Client: My target is a Nudix hydrolase domain-containing protein: MTESKEQEVKIKNCDNKSVGMLIWKDDKLLLIERMKFPFGFAVPAGHVDDHGSFEDAAKEEVQEEVGFEVTNLKLITEGRKENICRRPGGSWHYWKIYQVETKGEIKRSEDETKQAGWFSIDQIRVLTQRTKKYLNGEIPEKKWQESPGLEPVWLEWFNELNIL

My starting design is a 91-residue minibinder: MKIILEGGIKVLKTRKAEFSNGEIKEIPVVEFKGKNYYILPEELKDKPYYLVELIDLKGEVLRAVKVSKEATEKEKNKKITKKFLPWLERQ

Backbone model:
Amino acid sequence: MTESKEQEVKIKNCDNKSVGMLIWKDDKLLLIERMKFPFGFAVPAGHVDDHGSFEDAAKEEVQEEVGFEVTNLKLITEGRKENICRRPGGSWHYWKIYQVETKGEIKRSEDETKQAGWFSIDQIRVLTQRTKKYLNGEIPEKKWQESPGLEPVWLEWFNELNIL
Amino acid sequence: MKIILEGGIKVLKTRKAEFSNGEIKEIPVVEFKGKNYYILPEELKDKPYYLVELIDLKGEVLRAVKVSKEATEKEKNKKITKKFLPWLERQ
Repeated sequence: MTESKEQEVKIKNCDNKSVGMLIWKDDKLLLIERMKFPFGFAVPAGHVDDHGSFEDAAKEEVQEEVGFEVTNLKLITEGRKENICRRPGGSWHYWKIYQVETKGEIKRSEDETKQAGWFSIDQIRVLTQRTKKYLNGEIPEKKWQESPGLEPVWLEWFNELNIL
Repeated sequence: MKIILEGGIKVLKTRKAEFSNGEIKEIPVVEFKGKNYYILPEELKDKPYYLVELIDLKGEVLRAVKVSKEATEKEKNKKITKKFLPWLERQ
């Protein structure tokens, strides 16, 4: 049976605006492992979409992905990155990166994250080395999806923020 | 850009898609081993590349590749095939 023109598809474009949130506890950084493309470990992050402001998006994404209530936001850097996301048109994003203070316990989104936890700088450096191998073509896509390093854009941000 | 892929990736007809920004486009449908996907090639004025995206039927990007605007059509399609085929084979 052939498909007809009546089967239109509705697709949500990338708005090219993203937030990323740094949440520290005892010198460890909160990371999630992304459930979907692009695979990798990342800070809680997401598109601005219809959340209103960048700040509103930051608060909503933290609550959605890891279940924290945001008590303070501080913009620490912003800028454009050439990262690719899972939405059409998402070959670049204008980012705002916040340092975030929170309360509550981690309650990860099972739909958006495979795991969430506190990572030491040494653990992050291990993830970074794996990302470098992946970018060099040394890790097959299936192995990357199963056990990734950092999502590549976070290698870029963490270097710029002097976290590594 | 004309999409002609290899390795058993068959380019079928186009399908009408309505995007959240209000655009309506005809996008290529491709088939690999009985499964259908969309391919969305995009040209960005200020970029030296086309962005080519492999999209599932729900509209989510599964893979993407940036191909040089200066590459030949054959080189562009070879790069697209090289990027998408290994992923498709593992589904």

Where do they meet?

Consultant: The binder's first strand pairs with the target strand from Val9 to Ile11. Other binder strands and a loop cover the target loop around Arg86 and Pro88. Every structure and binding effect here is computed, not measured.

Client: The first trial makes P41V, I55L and E60F. Pro41 has no steady contact, Ile55 rests on target Pro88, and Glu60 salt-bridges target Lys36 and Arg86. Which way does binding move?

Consultant: Sharply upward, by prediction, so this becomes the parent, the design that subsequent changes build on. Val41 makes no steady contact, Leu55 still meets target Pro88, and Phe60 lies against target Arg86. Nonpolar packing may suit this loop, but no single change can be credited.

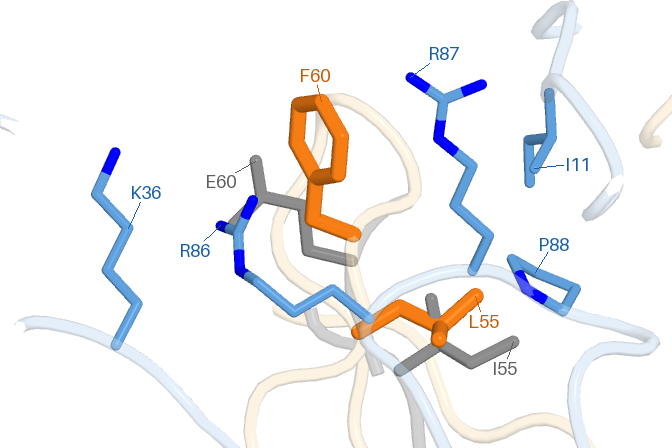
E60F and I55L near target Lys36, Arg86 and Pro88, with old side chains gray, new ones orange and target residues blue. The close-ups each come from a single predicted structure, whose polar contacts are dashed; only those that persist from model to model count as bonds in the text.

Client: What happens with R15E, N21L and R90N? Arg15 hydrogen-bonds to target Gln7's backbone, Asn21 to target Asn13, and Arg90 meets target Lys142 and Glu146.

Consultant: Predicted binding gets much weaker. No replacement holds a contact and the binder shifts, probably because several polar anchors vanish together.

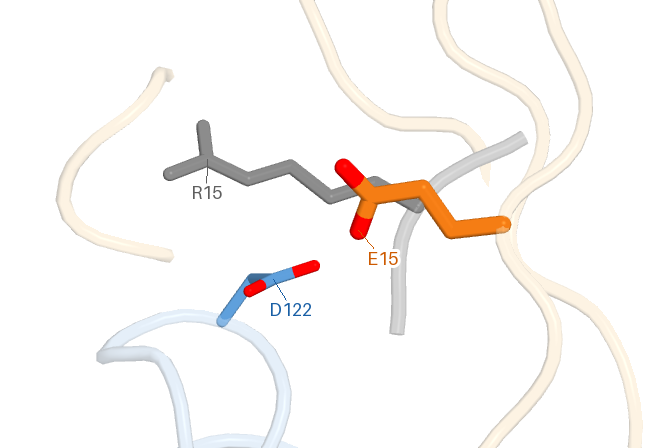
R15E with target Asp122, the parent overlaid on the variant's pose.

Client: Do K16R and F60D damage the interface? Lys16 touches target Glu8 and pairs backbones with target Val9; Phe60 contacts target Arg86.

Consultant: No, binding is predicted to hold, and the parent stays. Arg16 adds a salt bridge to target Glu8, perhaps offsetting Asp60, which only grazes target Arg86.

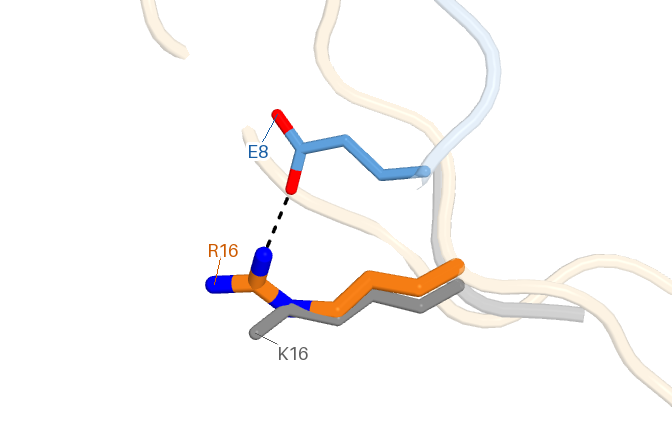
K16R beside target Glu8.

Client: Does binding rise after F19M, E42F and G59L? Phe19 contacts target Ile11, Asn13 and Pro88, Glu42 bonds to target Gly89's backbone, and Gly59 skims the target.

Consultant: No, it falls steeply in the prediction. Met19 keeps only target Ile11, and neighboring bonds to target Asn13 disappear. New packing by Phe42 and Leu59 apparently cannot compensate.

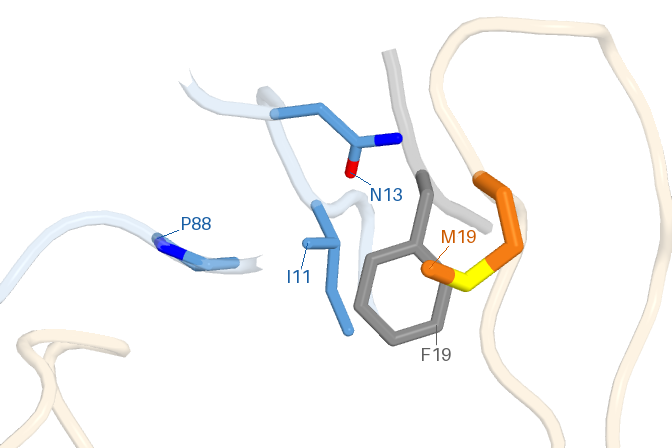
F19M among target Ile11, Asn13 and Pro88.

Client: Would A17V with E53L be an upgrade? Ala17 brushes target Val9 and Ile11, and Glu53 the target's Pro88 loop.

Consultant: No, a predicted wash. Val17 sits closer against both strand residues and Leu53 grazes target Pro88, so the extra packing seems to add little.

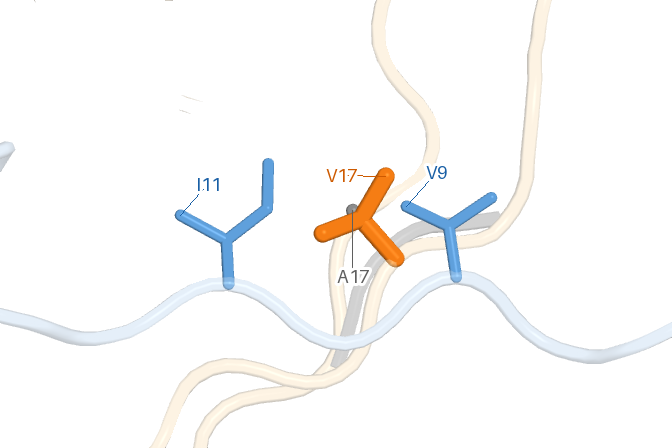
A17V beside target Val9 and Ile11.

Client: Where do L40F, E42G and L62K push binding? Leu40 rests on target Pro88, Glu42 bonds to target Gly89, and Leu62 brushes target Phe37.

Consultant: Far downward, as modelled. Phe40 still meets target Pro88, but Gly42 and Lys62 hold nothing. The lost hydrogen bond or the bulkier ring could be responsible.

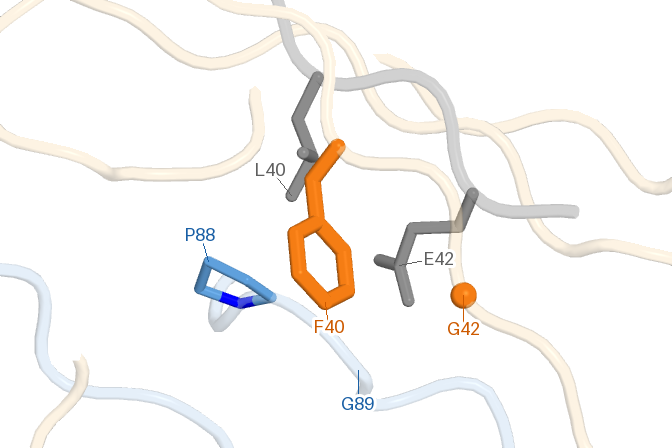
L40F and E42G near target Pro88 and Gly89.

Client: What happens with R15Y and L40M, where Arg15 bonds to target Gln7 and Leu40 covers target Pro88?

Consultant: Predicted binding gets far weaker. The binder cannot be placed reliably, so contacts offer no explanation.

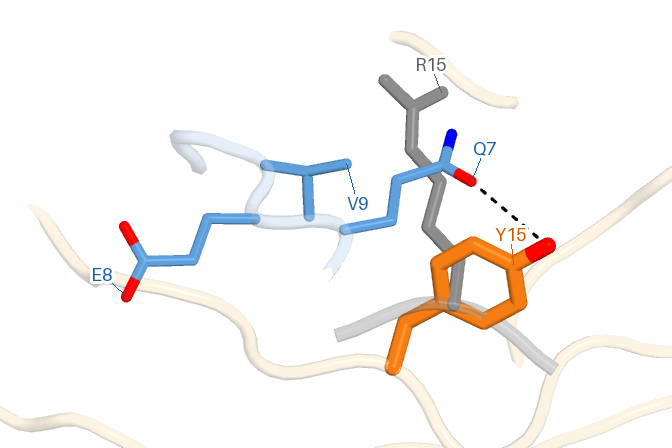
R15Y near target Gln7, Glu8 and Val9.

Client: Do K16H and K47Y hurt? Lys16 lies against target Glu8, and Lys47 salt-bridges target Glu82.

Consultant: Yes, binding is expected to suffer badly. His16 keeps only its backbone pairing, while Tyr47 touches target Arg80 and hydrogen-bonds to target Glu82. Removing two positive charges beside glutamates may be the cost.

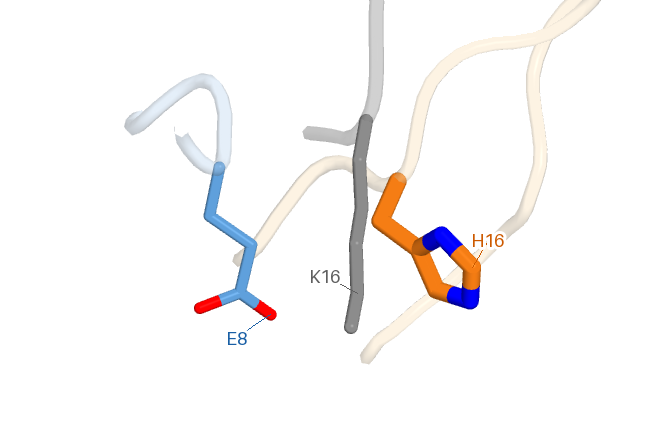
K16H beside target Glu8.

Client: Tell me whether binding rises after E18R and L62N. Glu18 pairs backbones with target Val9 and Ile11, close to target Glu8; Leu62 brushes target Phe37.

Consultant: Yes, predicted binding rises, making this the parent. Arg18 keeps the pairing and salt-bridges target Glu8, while Asn62 stays peripheral. Turning repulsion into attraction is the likeliest reason, though the changes come together.

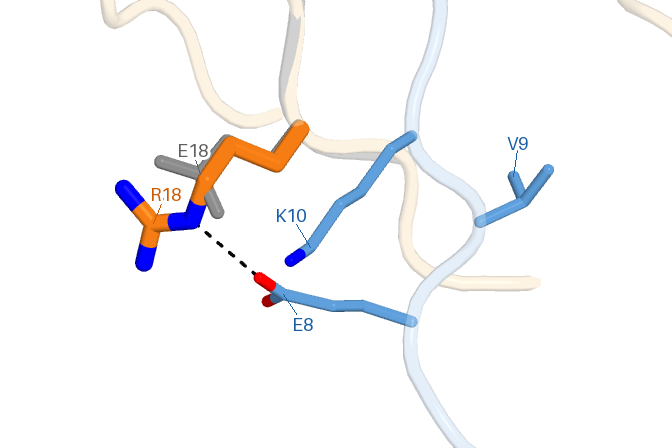
E18R near target Glu8, Val9 and Lys10.

Client: Suppose we swap in R15E and F60N, replacing the partners of target Gln7 and Arg86. An upgrade?

Consultant: No, a predicted downgrade. Asn60 still contacts target Arg86, but Glu15 merely grazes target Val9. An acid probably sits poorly near target Glu6.

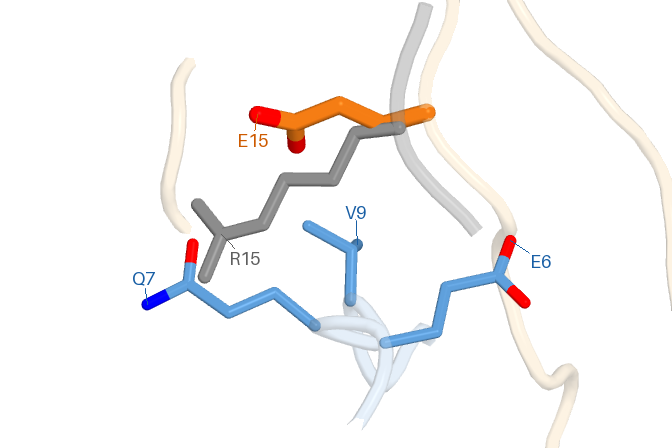
R15E near target Glu6, Gln7 and Val9.

Client: Which way do N36E and R63A move binding? Asn36 has no steady contact, and Arg63 salt-bridges target Glu141.

Consultant: Upward, by prediction, and this is the new parent. Glu36 holds nothing, Ala63 brushes target Phe37, and binder Pro86 now meets target Glu141. The binder's helix may settle better, but the contacts give no clear explanation.

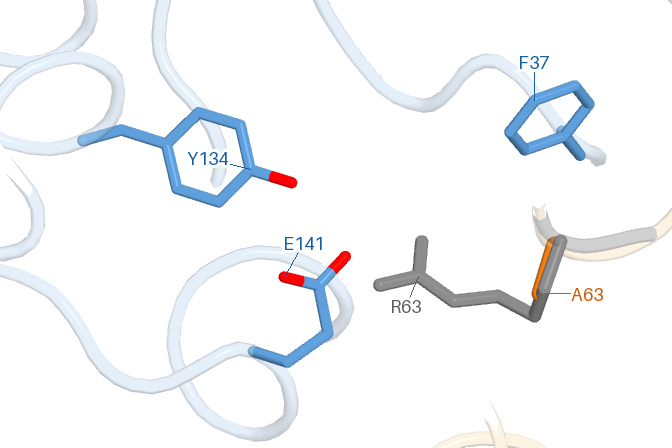
R63A among target Phe37, Tyr134 and Glu141.

Client: What happens with K16E and L55N? Lys16 touches target Glu8 and Val9, and Leu55 covers target Pro88.

Consultant: Computed binding weakens greatly, with no dependable placement. Charge repulsion and lost nonpolar packing are both plausible causes.

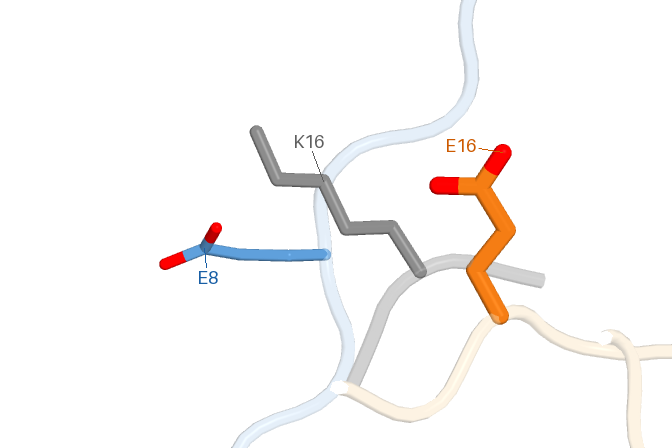
K16E beside target Glu8, the variant overlaid on the parent's pose.

Client: Do R18W, L44Y and N62I damage the interface? Arg18 salt-bridges target Glu8, Leu44 skims target Ser91, and Asn62 skims target Phe37 and Arg86.

Consultant: Yes, predicted binding suffers heavily. Tyr44 bonds to target Ser91 and Ile62 stays peripheral, but Trp18 cannot form a salt bridge, and binder Arg15 loses one to target Glu6. Those losses probably dominate.

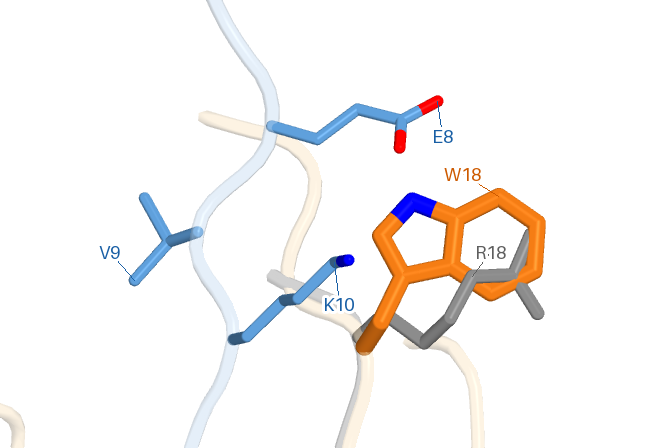
R18W near target Glu8, Val9 and Lys10.

Client: Does binding rise after K16F, E53Y and A63M? Lys16 contacts target Glu8, Glu53 skims the target's Pro88 loop, and Ala63 brushes target Phe37.

Consultant: No, it stays flat in the prediction. Phe16 retains only backbone pairing, Tyr53 rests on target Pro88, and Met63 makes glancing contacts. Small gains and losses may cancel.

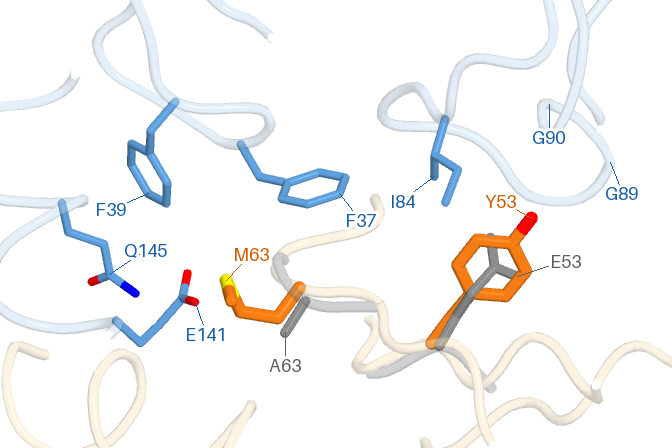
E53Y and A63M near target Phe37, Ile84 and Glu141.

Client: Would K13L with E53D be an upgrade? Lys13 salt-bridges target Glu6, and Glu53 lightly touches that same loop.

Consultant: No, more of a wash, as modelled. Leu13 grazes target Lys5, Asp53 holds nothing, and binder Arg15 loses its bonds to target Glu6 and Gln7. Those bonds seem dispensable here.

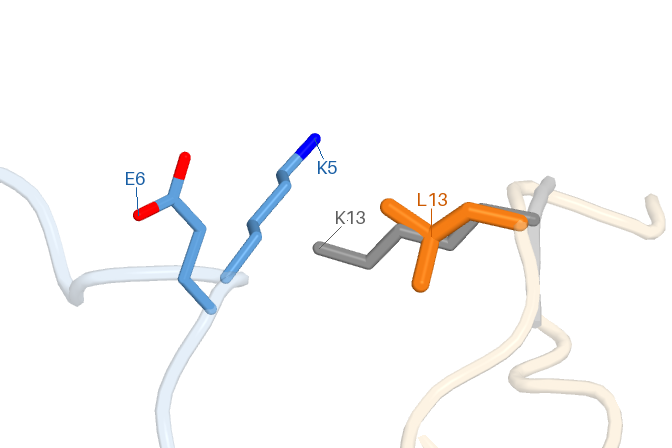
K13L near target Lys5 and Glu6.

Client: Where do S20I and K83R push binding? Ser20 hydrogen-bonds to target Ile11 and Asn13, and Lys83 salt-bridges target Glu141.

Consultant: Downward, by prediction. Arg83 keeps the bridge. Ile20 touches target Lys12 but lacks the hydroxyl that bonds to target Asn13, the likelier cause.

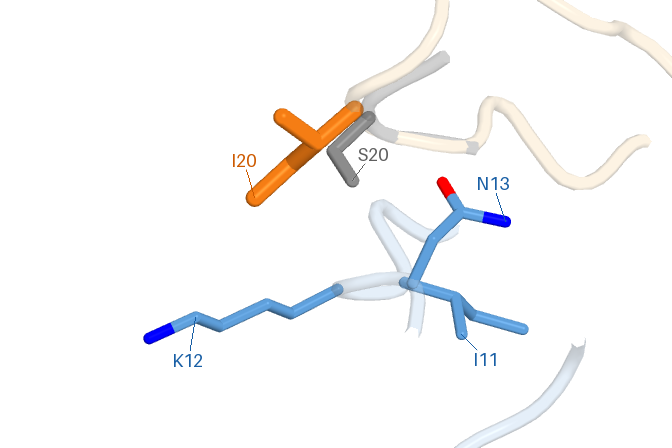
S20I near target Ile11, Lys12 and Asn13.

Client: What happens with K16R and K66N? Lys16 meets target Glu8 and Val9, and Lys66 brushes target Ile84.

Consultant: Predicted binding is roughly unchanged. Arg16 preserves the charge and contacts, and Asn66 loses a touch that probably matters little.

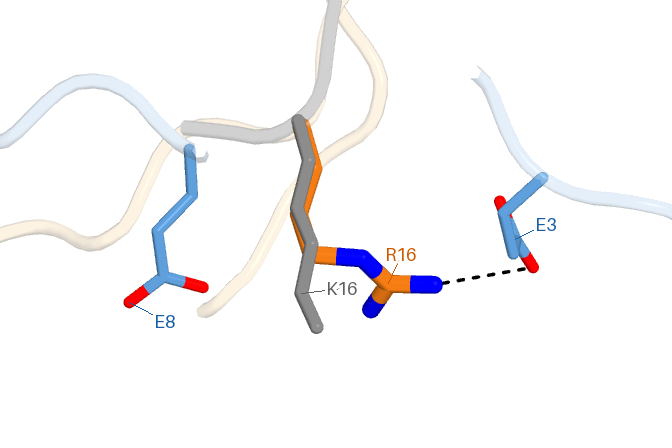
K16R near target Glu3 and Glu8.

Client: Do R15Y, Y38F and A63Q hurt? Arg15 engages target Glu6, Gln7 and Val9, Tyr38 rests on target Val9, and Ala63 brushes target Phe37.

Consultant: Yes, binding is expected to suffer. Phe38 keeps its contact, Gln63 only skims the target, and Tyr15 just leans on target Gln7. Every trial replacing binder Arg15 fares worse, suggesting its charge helps, though none changes it alone.

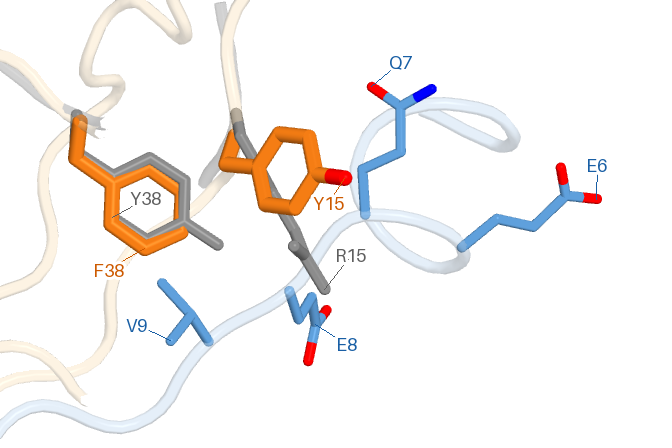
R15Y and Y38F near target Glu6, Gln7 and Val9.

Client: Which design comes out best?

Consultant: The one carrying E18R, N36E, P41V, I55L, E60F, L62N and R63A, predicted to bind far better than the start: MKIILEGGIKVLKTRKARFSNGEIKEIPVVEFKGKEYYILVEELKDKPYYLVELLDLKGFVNAAVKVSKEATEKEKNKKITKKFLPWLERQ

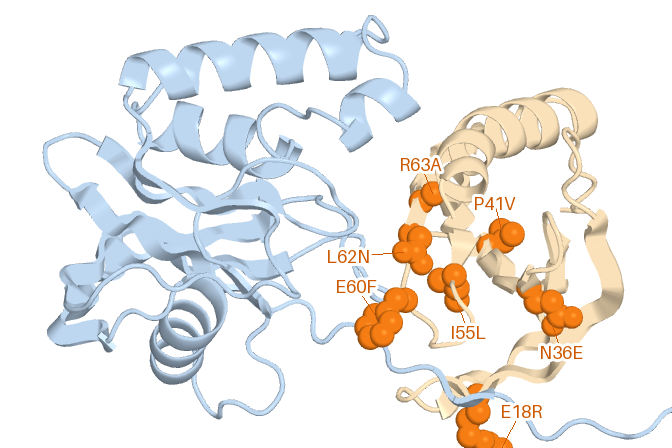
The final complex, target pale blue and binder pale orange, with side chains that differ from the start as orange spheres.

Client: So what does this target want?

Consultant: The predictions favor a binder strand paired with target Val9 and Ile11, with arginines at binder positions 15 and 18 facing target Glu6 and Glu8. They favor aromatic Phe19, followed by small, polar Ser20 and Asn21, around target Asn13.

At the target loop, they favor binder Leu40 and Leu55 over target Pro88, binder Glu42 bonding to target Gly89, and binder Lys47 beside target Glu82. Binder Phe60 and Val61 cover target Arg86, though the ring may be dispensable. Binder position 53 is tolerant, and 63 needs no salt bridge.

They disfavor acids facing the target's acidic stretch, larger replacements for binder Leu40, and trading the polar anchors at binder positions 18, 20, 21 and 42 for hydrophobic bulk. Since every trial combines changes, each preference remains an inference.